Biochemist: The target is a carboxymuconolactone decarboxylase-like domain-containing protein from Alphaproteobacteria: MTKDQTTKKAFETAAKLFGGDMPKTGAPKIFGEASFAHIYGEIWPRAGLDLKTRSLITVAALVATNKPEELAIHLKGALNMGWTQDQLAELMLHLSYYAGFPSGIEGAKVLADICRDGG

The starting binder is a nanobody: QVQLVESGGGLVQPGGSLRLSCAASGFTFSIDNMYWVRQAPGKGPEWLSHMNLRKGTAKYTDSVKGRFTISRDNAKNTLYLQMNSLKPDDTAVYYCVALIKENGDEVYWGQGTQVTVSS

Backbone model:
């Protein structure tokens, strides 16, 4: 793929994942274009795992590593991919036993905030 | 077959205004996801605004919030982007993009319209 094709693919993948909740460019400028194109144009579209599965894995990693700003973005994506609020709450409970209760509780709070604000 | 045709671009001085139009055909103009996206030379695509055509709700990225307004005319199957207070940094090709989930998450792009903001 050319750079232009990879960049368009990245937007298309992000649009499918996030719908109307497209993420802001949050990384410093030296990360921005290259990481977006690689993440969403090359990694997420790989056939080995589908978008819905990749979304849930990403949420789990962000809960476990305590990244609430990025978690909020990817929880919106997970809801858009068809994970229900109840399923994501179940995930937070599950992760509390493996990543610690503070992490799981924080994840559950971020989920509740997202569903209340834009539901 | 889906077609998106943008128009309304051109050369404008800083502080000026333009209204972009996107004439849509080949699908029911009630889909969940229509976007305005721009791409400056040498950069990746930047989403600007999203409209859920079914609900009529609109969202904006921070860099254009308060200056740009997305709207629609369902009778004409047309999406609009009103751009006010234009800055040189707004210079780009502007695309209308549709994500049509009823066709298995198909993404369609217009040809783009050039906007140049220069003294």
């Amino acid at each position: 793929m050319t750079k232009d094709q990879t960049t368009k693919k990245a937007f298309e993948t992000a649009a499918k994942l996030f719908g109307g909740d497209m993420p802001k460019t949050g990384a410093p400028k030296i990360f921005g274009e290259a990481s977006f194109a690689h993440i969403y144009g090359e990694i997420w579209p790989r056939a080995g795992l589908d978008l819905k599965t990749r979304s849930l894995i990403t949420v789990a990693a962000l809960v476990a590593t305590n990244k609430p700003e990025e978690l909020a973005i990817h929880l919106k994506g997970a809801l858009n991919m068809g994970w229900t609020q109840d399923q994501l709450a179940e995930l937070m409970l599950h992760l509390s036993y493996y990543a610690g209760f503070p992490s799981g509780i924080e994840g559950a709070k971020v989920l509740a905030d997202i569903c209340r604000d834009g539901g | 077959q889906v077609q998106l045709v943008e128009s309304g671009g051109g050369l404008v001085q800083p502080g000026g205004s333009l209204r972009l139009s996107c004439a849509a055909s080949g699908f029911t103009f009630s889909i969940d996801n229509m976007y305005w996206v721009r791409q400056a030379p040498g950069k990746g695509p930047e989403w600007l605004s999203h409209m859920n055509l079914r609900k009529g709700t609109a969202k904006y990225t921070d860099s254009v919030k308060g200056r740009f307004t997305i709207s629609r005319d369902n009778a004409k199957n047309t999406l609009y982007l009103q751009m006010n207070s234009l800055k040189p940094d707004d210079t780009a090709v502007y695309y209308c993009v549709a994500l049509i989930k009823e066709n298995g998450d198909e993404v369609y792009w217009g040809q783009g319209t050039q906007v140049t903001v220069s003294s």

With each chain numbered sequentially, how does it sit?

Structural biologist: All the structures and binding outcomes here are computed, not measured. The nanobody's Tyr35, Val37, Pro45, Trp47, Val97 and Trp109 gather around Phe11 on a target helix. Further along that helix, Lys16 meets Leu99, Asp105 and Val107 of CDR3. In the following target loop, the Gly19 backbone hydrogen-bonds with CDR1's Tyr35, while Gly20 and Asp21 meet CDR2's His50 and Lys59. This design is our first reference, and a variant replaces it only by improving on it.

Biochemist: What does L99E+K101R do in CDR3?

Structural biologist: It is predicted to be very harmful. Leu99 rests against target Lys16 and Lys101 grazes target Asn80, but the variant has no reliable pose. Although glutamate could in principle pair with lysine, losing leucine's nonpolar surface may cost more.

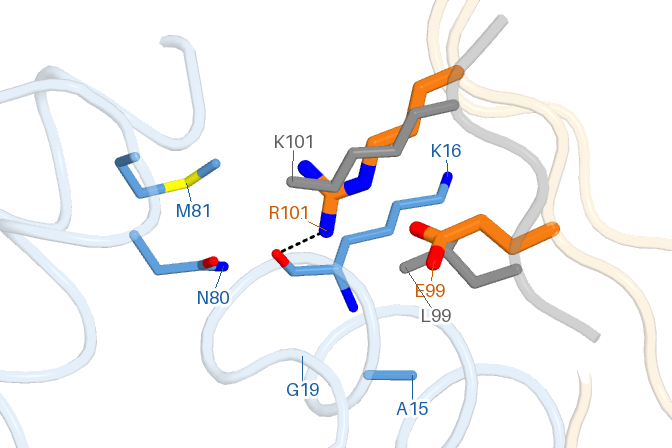
L99E+K101R near target Lys16 and Asn80, with old side chains gray, new ones orange and target residues blue. The close-ups each come from a single predicted structure, whose polar contacts are dashed; only those that persist from model to model count as bonds in the text.

Biochemist: And N33L+Y35F, in CDR1?

Structural biologist: That is predicted to be neutral, so the reference stays. Leu33 settles against target Gly19, which Asn33 only brushes. Phe35 keeps target Phe11 and Ala15 but lacks the hydroxyl that bonds to Gly19. A gain and a loss may cancel.

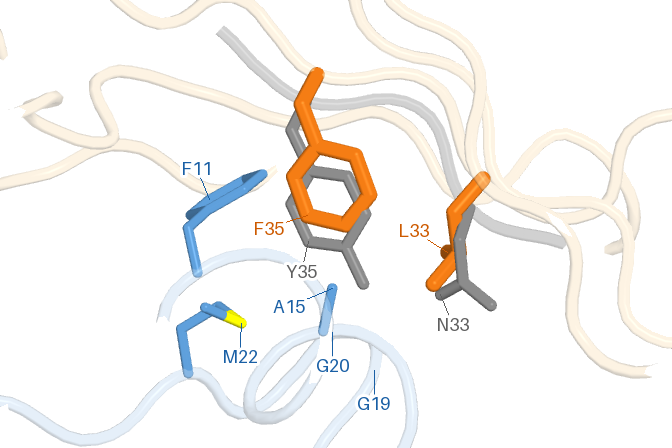
N33L+Y35F beside target Phe11, Ala15, Gly19 and Gly20.

Biochemist: How about Y35F+L99Q?

Structural biologist: The modelled interaction gets weaker. Phe35 preserves tyrosine's packing without its hydrogen bond, and the polar Gln99 only skims target Ala15, Lys16 and Gly19. Either the missing bond or the looser contact with Lys16 could be responsible.

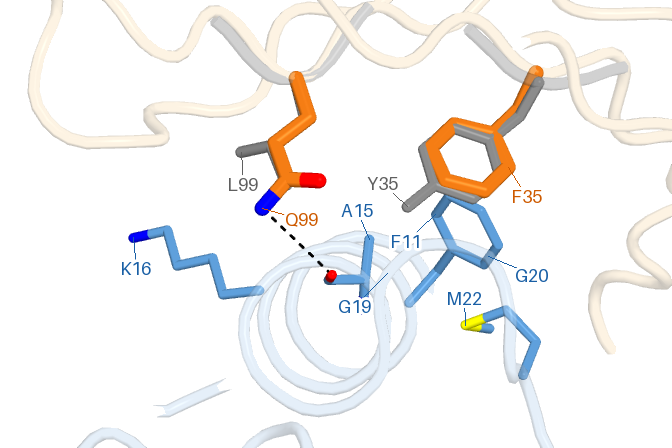
Y35F+L99Q with target Phe11, Ala15, Lys16 and Gly19.

Biochemist: What happens with L99I+V107G?

Structural biologist: It is expected to hurt. Ile99 lies against target Glu12 instead of Lys16. Val107 covers both of those residues, whereas Gly107, having no side chain, hardly reaches Glu12. The pair probably leaves this stretch of helix less well covered.

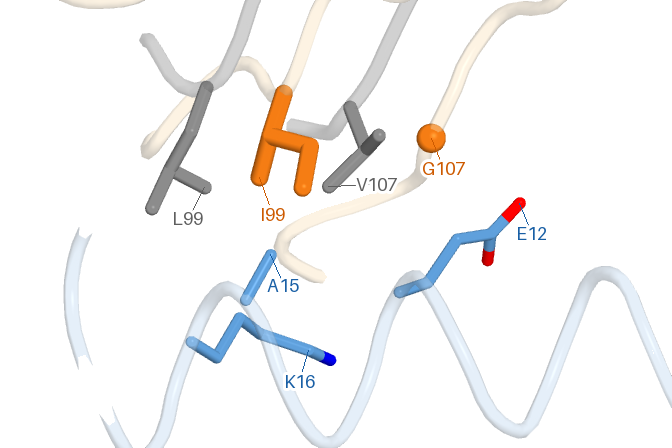
L99I+V107G alongside target Glu12, Ala15 and Lys16.

Biochemist: What about H50T+K59H, in CDR2?

Structural biologist: This is predicted to stabilize the complex, and it becomes the reference. Thr50 keeps histidine's contact with target Gly20 and adds a hydrogen bond to its backbone. His59 trades lysine's salt bridge with target Asp21 for packing against Gly20 and Asp21. Glycine leaves its backbone accessible, which may suit a short hydroxyl-bearing side chain, though neither substitution is tested alone.

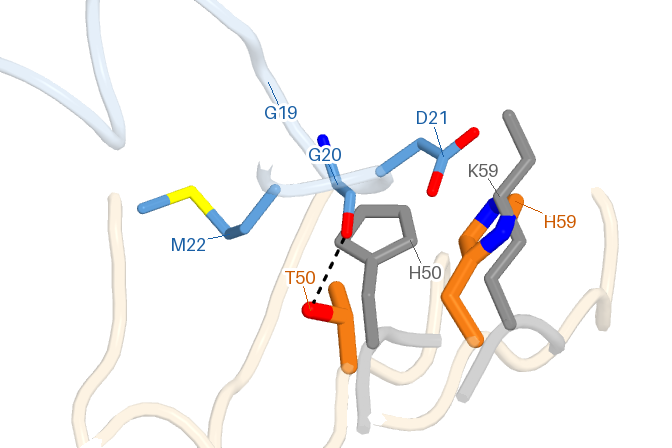
H50T+K59H by target Gly20 and Asp21.

Biochemist: On that background, what does Y35H+V107K do?

Structural biologist: It is predicted to be strongly deleterious. In the reference, Tyr35 touches target Phe11, Ala15 and Met22 and bonds to Gly19, while Val107 lies against target Glu12 and Lys16. The variant cannot be placed with confidence, so poorer packing by histidine and repulsion between lysines are only guesses.

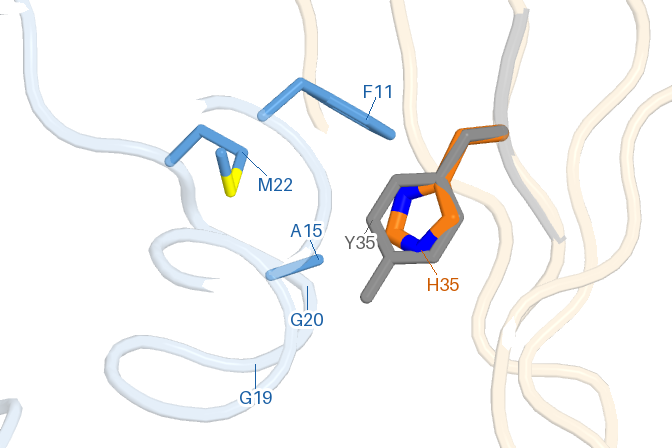
Y35H laid onto the earlier design's pose, near target Phe11, Ala15 and Gly19.

Biochemist: And T50P+L99Y?

Structural biologist: That is expected to hurt badly, and no trustworthy pose emerges. Proline has neither a hydroxyl nor a backbone NH to offer target Gly20, and it may distort the nanobody's strand. Tyrosine might also be too bulky for leucine's place against target Lys16.

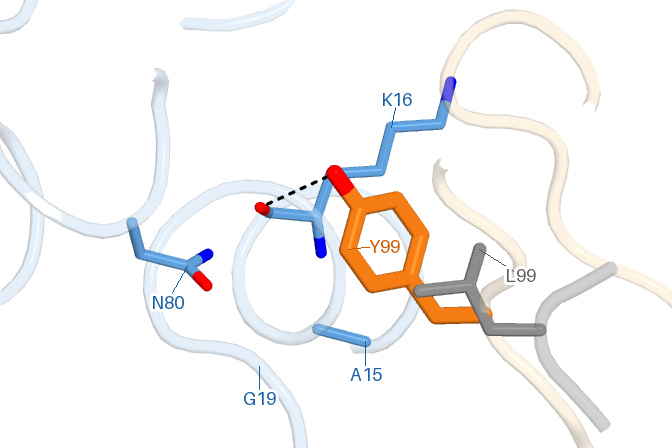
L99Y near target Ala15, Lys16, Gly19 and Asn80.

Biochemist: How does Y35Q+H59N fare?

Structural biologist: The modelled interaction gets much weaker. Gln35 bonds to the target's Gly20 backbone but loses tyrosine's packing, and Asn59 retains just a glancing contact with target Asp21. Binder Asn33 picks up contacts on the glycine loop, yet Val97 and Trp109 both leave target Phe11. New polar bonds apparently cannot make up for the lost packing.

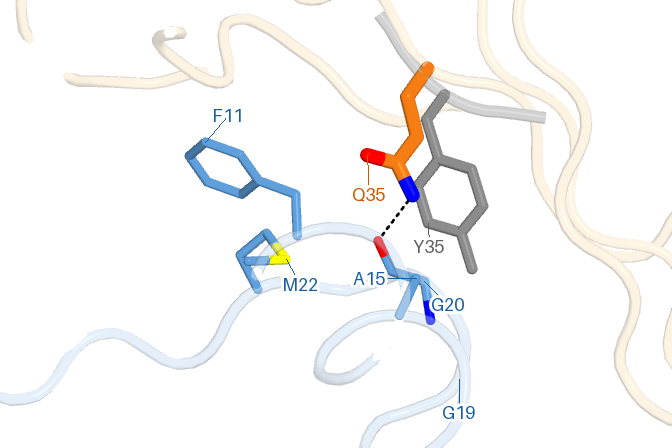
Y35Q with target Phe11, Gly19 and Gly20.

Biochemist: What of Y35M+D105N?

Structural biologist: It is predicted to destabilize the complex. Met35 reaches target Ala15 and Gly20 but not Phe11, and Asn105 scarcely meets target Lys16. Binder Asn33 gains a bond to target Gly19, while Val97 loses Phe11 and His59 loses Gly20. Methionine's flexibility and the removal of a negative charge near Lys16 may both contribute.

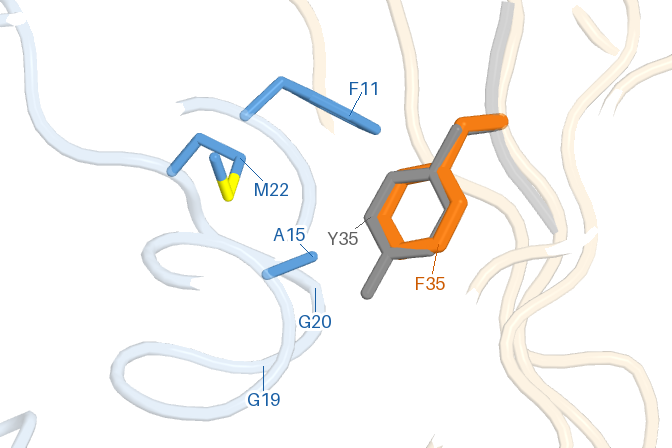
Y35F from the Y35F+V107H variant, laid onto the earlier design's pose near target Phe11 and Gly19.

Biochemist: And Y35F+V107H, which comes just before that variant in the series?

Structural biologist: Against the same reference, it is predicted to be severely harmful. Phe35 cannot make tyrosine's bond to target Gly19, and histidine may fit poorly where Val107 meets target Glu12 and Lys16. Without a dependable pose, contacts cannot settle the cause.

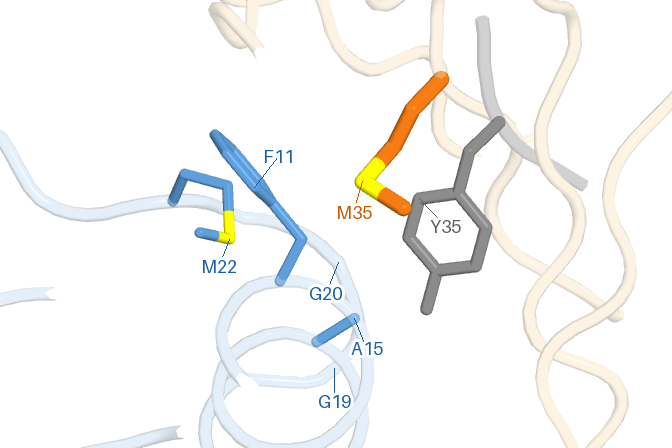
Y35M from the Y35M+D105N variant, beside target Phe11, Ala15 and Gly20.

Biochemist: What does Y35D+D105L give?

Structural biologist: A weaker modelled interaction. Leu105 maintains the contact with target Lys16, but Asp35 barely reaches target Ala15. Although binder Asn52 gains a bond to target Gly19, Thr50 loses its bond to Gly20 and Val97 leaves Phe11. A carboxylate probably suits this largely nonpolar patch poorly.

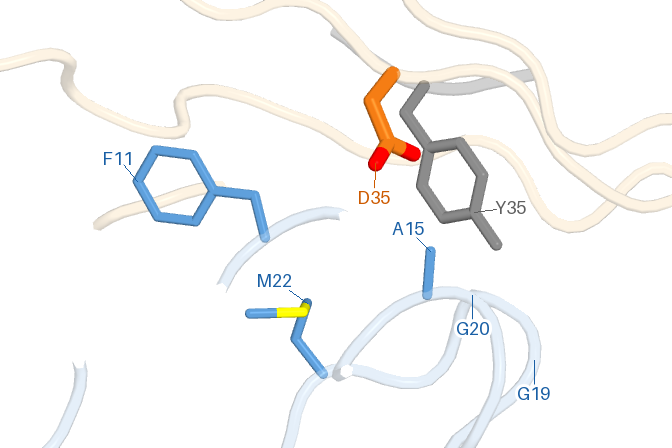
Y35D near target Phe11, Ala15 and Gly19.

Biochemist: How about N33L+E102K?

Structural biologist: It is predicted to be beneficial, and both substitutions join the reference. Leu33 lies against target Gly19 and Gly20, which asparagine only grazes, so leucine may cover that exposed backbone better. CDR3 position 102 has no steady target contact before or after, but its charge reversal could still contribute.

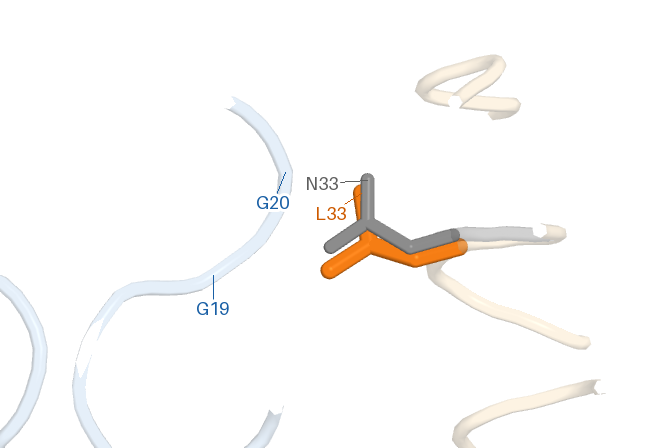
N33L next to target Gly19 and Gly20.

Biochemist: And Y35D+H59E?

Structural biologist: That is predicted to destabilize the complex greatly. Asp35 makes no lasting contact, and Glu59 puts a negative charge beside target Asp21, where repulsion is likely. The binder's Val97 and Trp109 also lose target Phe11, and Thr50 loses its hydrogen bond.

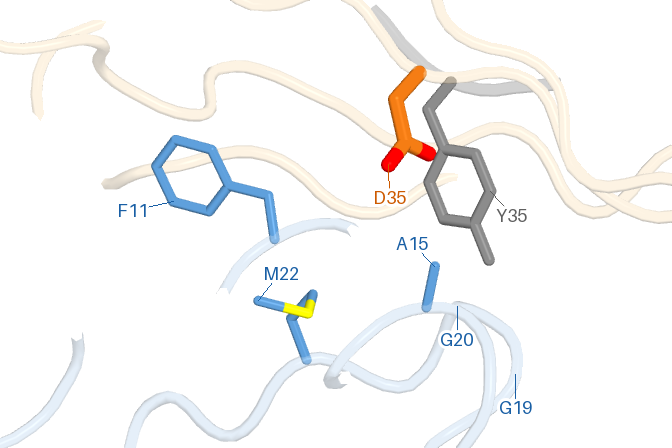
Y35D with target Phe11, Ala15 and Met22.

Biochemist: What happens with H59R+V97M?

Structural biologist: It is expected to hurt. Arg59 forms a salt bridge with target Asp21, but Thr50's bond to target Gly20 disappears. In CDR3, Met97 only brushes target Phe11 and Ala15, and Tyr35 loses Phe11 as Pro45 gains it. The longer side chains may disturb their neighbours' fit.

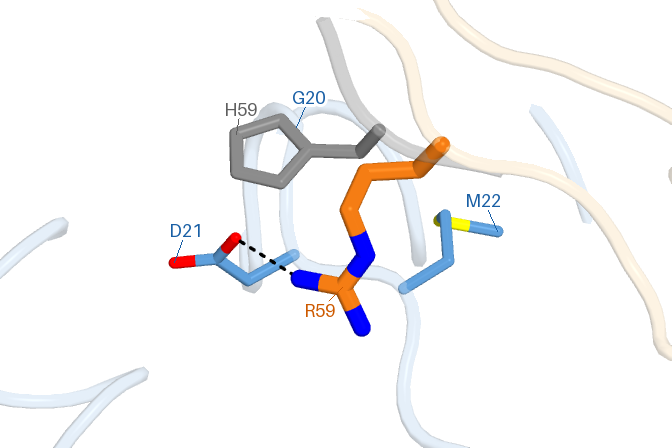
H59R beside target Gly20, Asp21 and Met22.

Biochemist: What about L33Y+L99A?

Structural biologist: The modelled interaction becomes far weaker. Tyr33 still covers both target glycines, but Ala99 seems too short to reach target Lys16. Binder Tyr35 also comes off target Phe11, and His59 off Gly20 and Asp21, suggesting a wider shift that either substitution could cause.

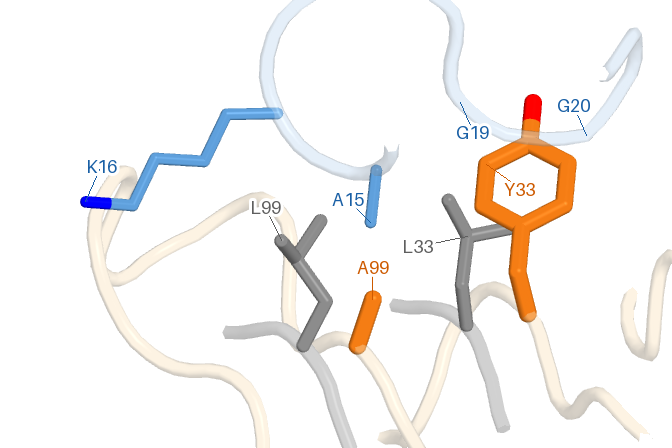
L33Y+L99A with target Lys16, Gly19 and Gly20.

Biochemist: And L33W+V107I?

Structural biologist: It is predicted to be highly deleterious. Both positions keep their partners, so their own contacts don't explain it. Binder His59 gains a bond to target Asp21 but leaves Gly20, while Tyr35 loses target Met22 and its bond to Gly19. Extra bulk may be displacing the target loop.

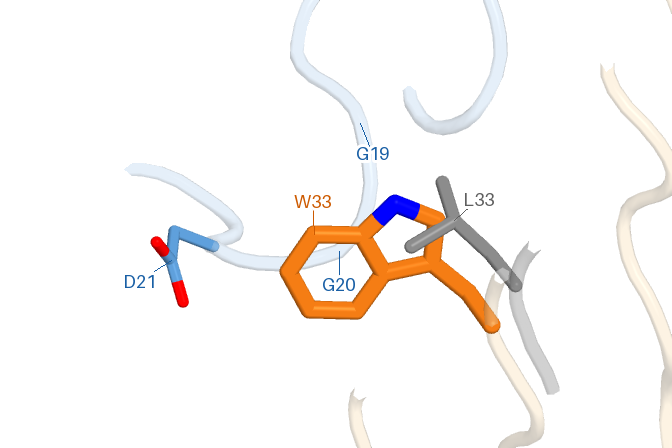
L33W near target Gly19, Gly20 and Asp21.

Biochemist: How does Y35L+I100P fare?

Structural biologist: It is expected to help, and it becomes the reference. Of tyrosine's partners, Leu35 keeps only target Ala15. Binder Leu33 now reaches Ala15 too, Asn52 bonds to the target's Gly19 backbone, and Pro45 meets target Asp4. Meanwhile Val97 leaves target Phe11, and Asp105 and Val107 leave Lys16. Pro100, like isoleucine, makes no steady contact but might stiffen CDR3. These mixed changes don't reveal which substitution matters.

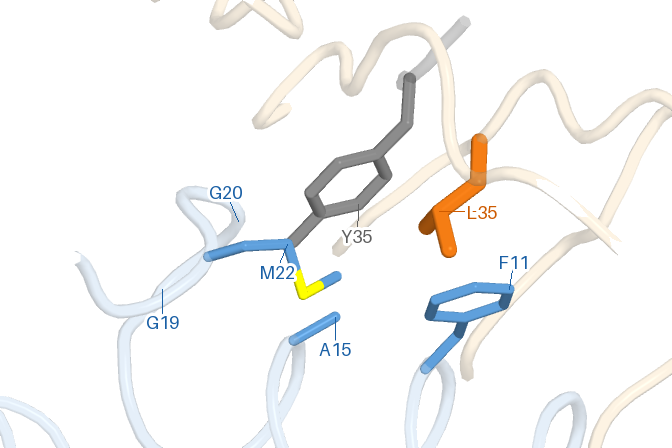
Y35L beside target Phe11, Ala15 and Gly19.

Biochemist: What does T50R+V107P do?

Structural biologist: It is predicted to be very harmful, with no convincing pose. Arginine may be too long for Thr50's place against target Gly20, and proline could distort the backbone where Val107 meets target Glu12.

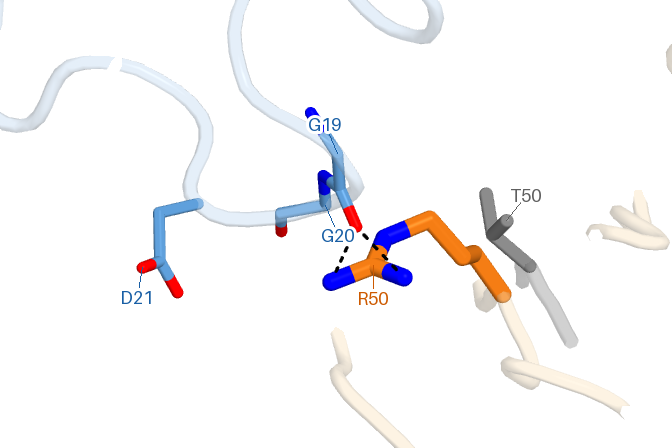
T50R with target Gly19, Gly20 and Asp21.

Biochemist: Which design comes out best overall?

Structural biologist: The one carrying N33L+Y35L+H50T+K59H+I100P+E102K. Its interface is confidently predicted, and its modelled interaction is far stronger than the starting design's. Its sequence is: QVQLVESGGGLVQPGGSLRLSCAASGFTFSIDLMLWVRQAPGKGPEWLSTMNLRKGTAHYTDSVKGRFTISRDNAKNTLYLQMNSLKPDDTAVYYCVALPKKNGDEVYWGQGTQVTVSS

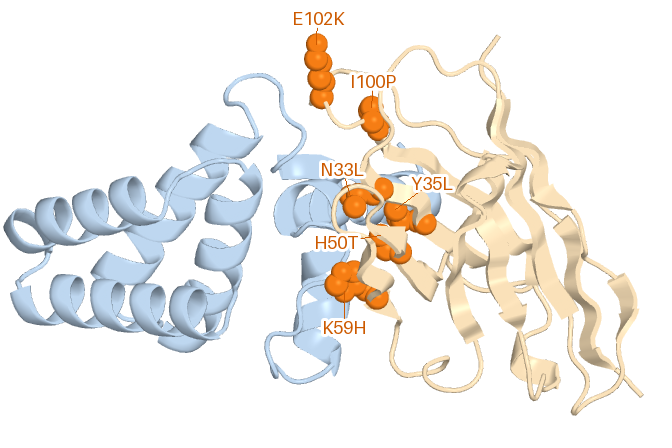
The whole final complex, with the target pale blue, the binder pale orange and side chains that differ from the start as orange spheres.

Biochemist: So what does this target want from a binder?

Structural biologist: Along the target helix, the predictions favor nonpolar cover: framework Val37 and Trp47 on Phe11, Pro45 and Trp109 on Lys8, and CDR3's Leu99 and Val107 across Glu12, with Leu99 also on Lys16. Binder Gln39 and Trp109 add hydrogen bonds to target Asp4 and Glu12.

Toward the target's glycine loop, they favor moderately sized binder side chains: leucines at 33 and 35 near Ala15, Thr50 and Asn52 bonding to the glycine backbones, and His59 against Gly20 and Asp21.

They disfavor variants with large aromatics at binder position 33, aspartate, glutamine or histidine at 35, proline or arginine at 50, an acid at 59, or replacements for Leu99 or Val107. Because every substitution comes paired with another, each of these preferences remains an inference.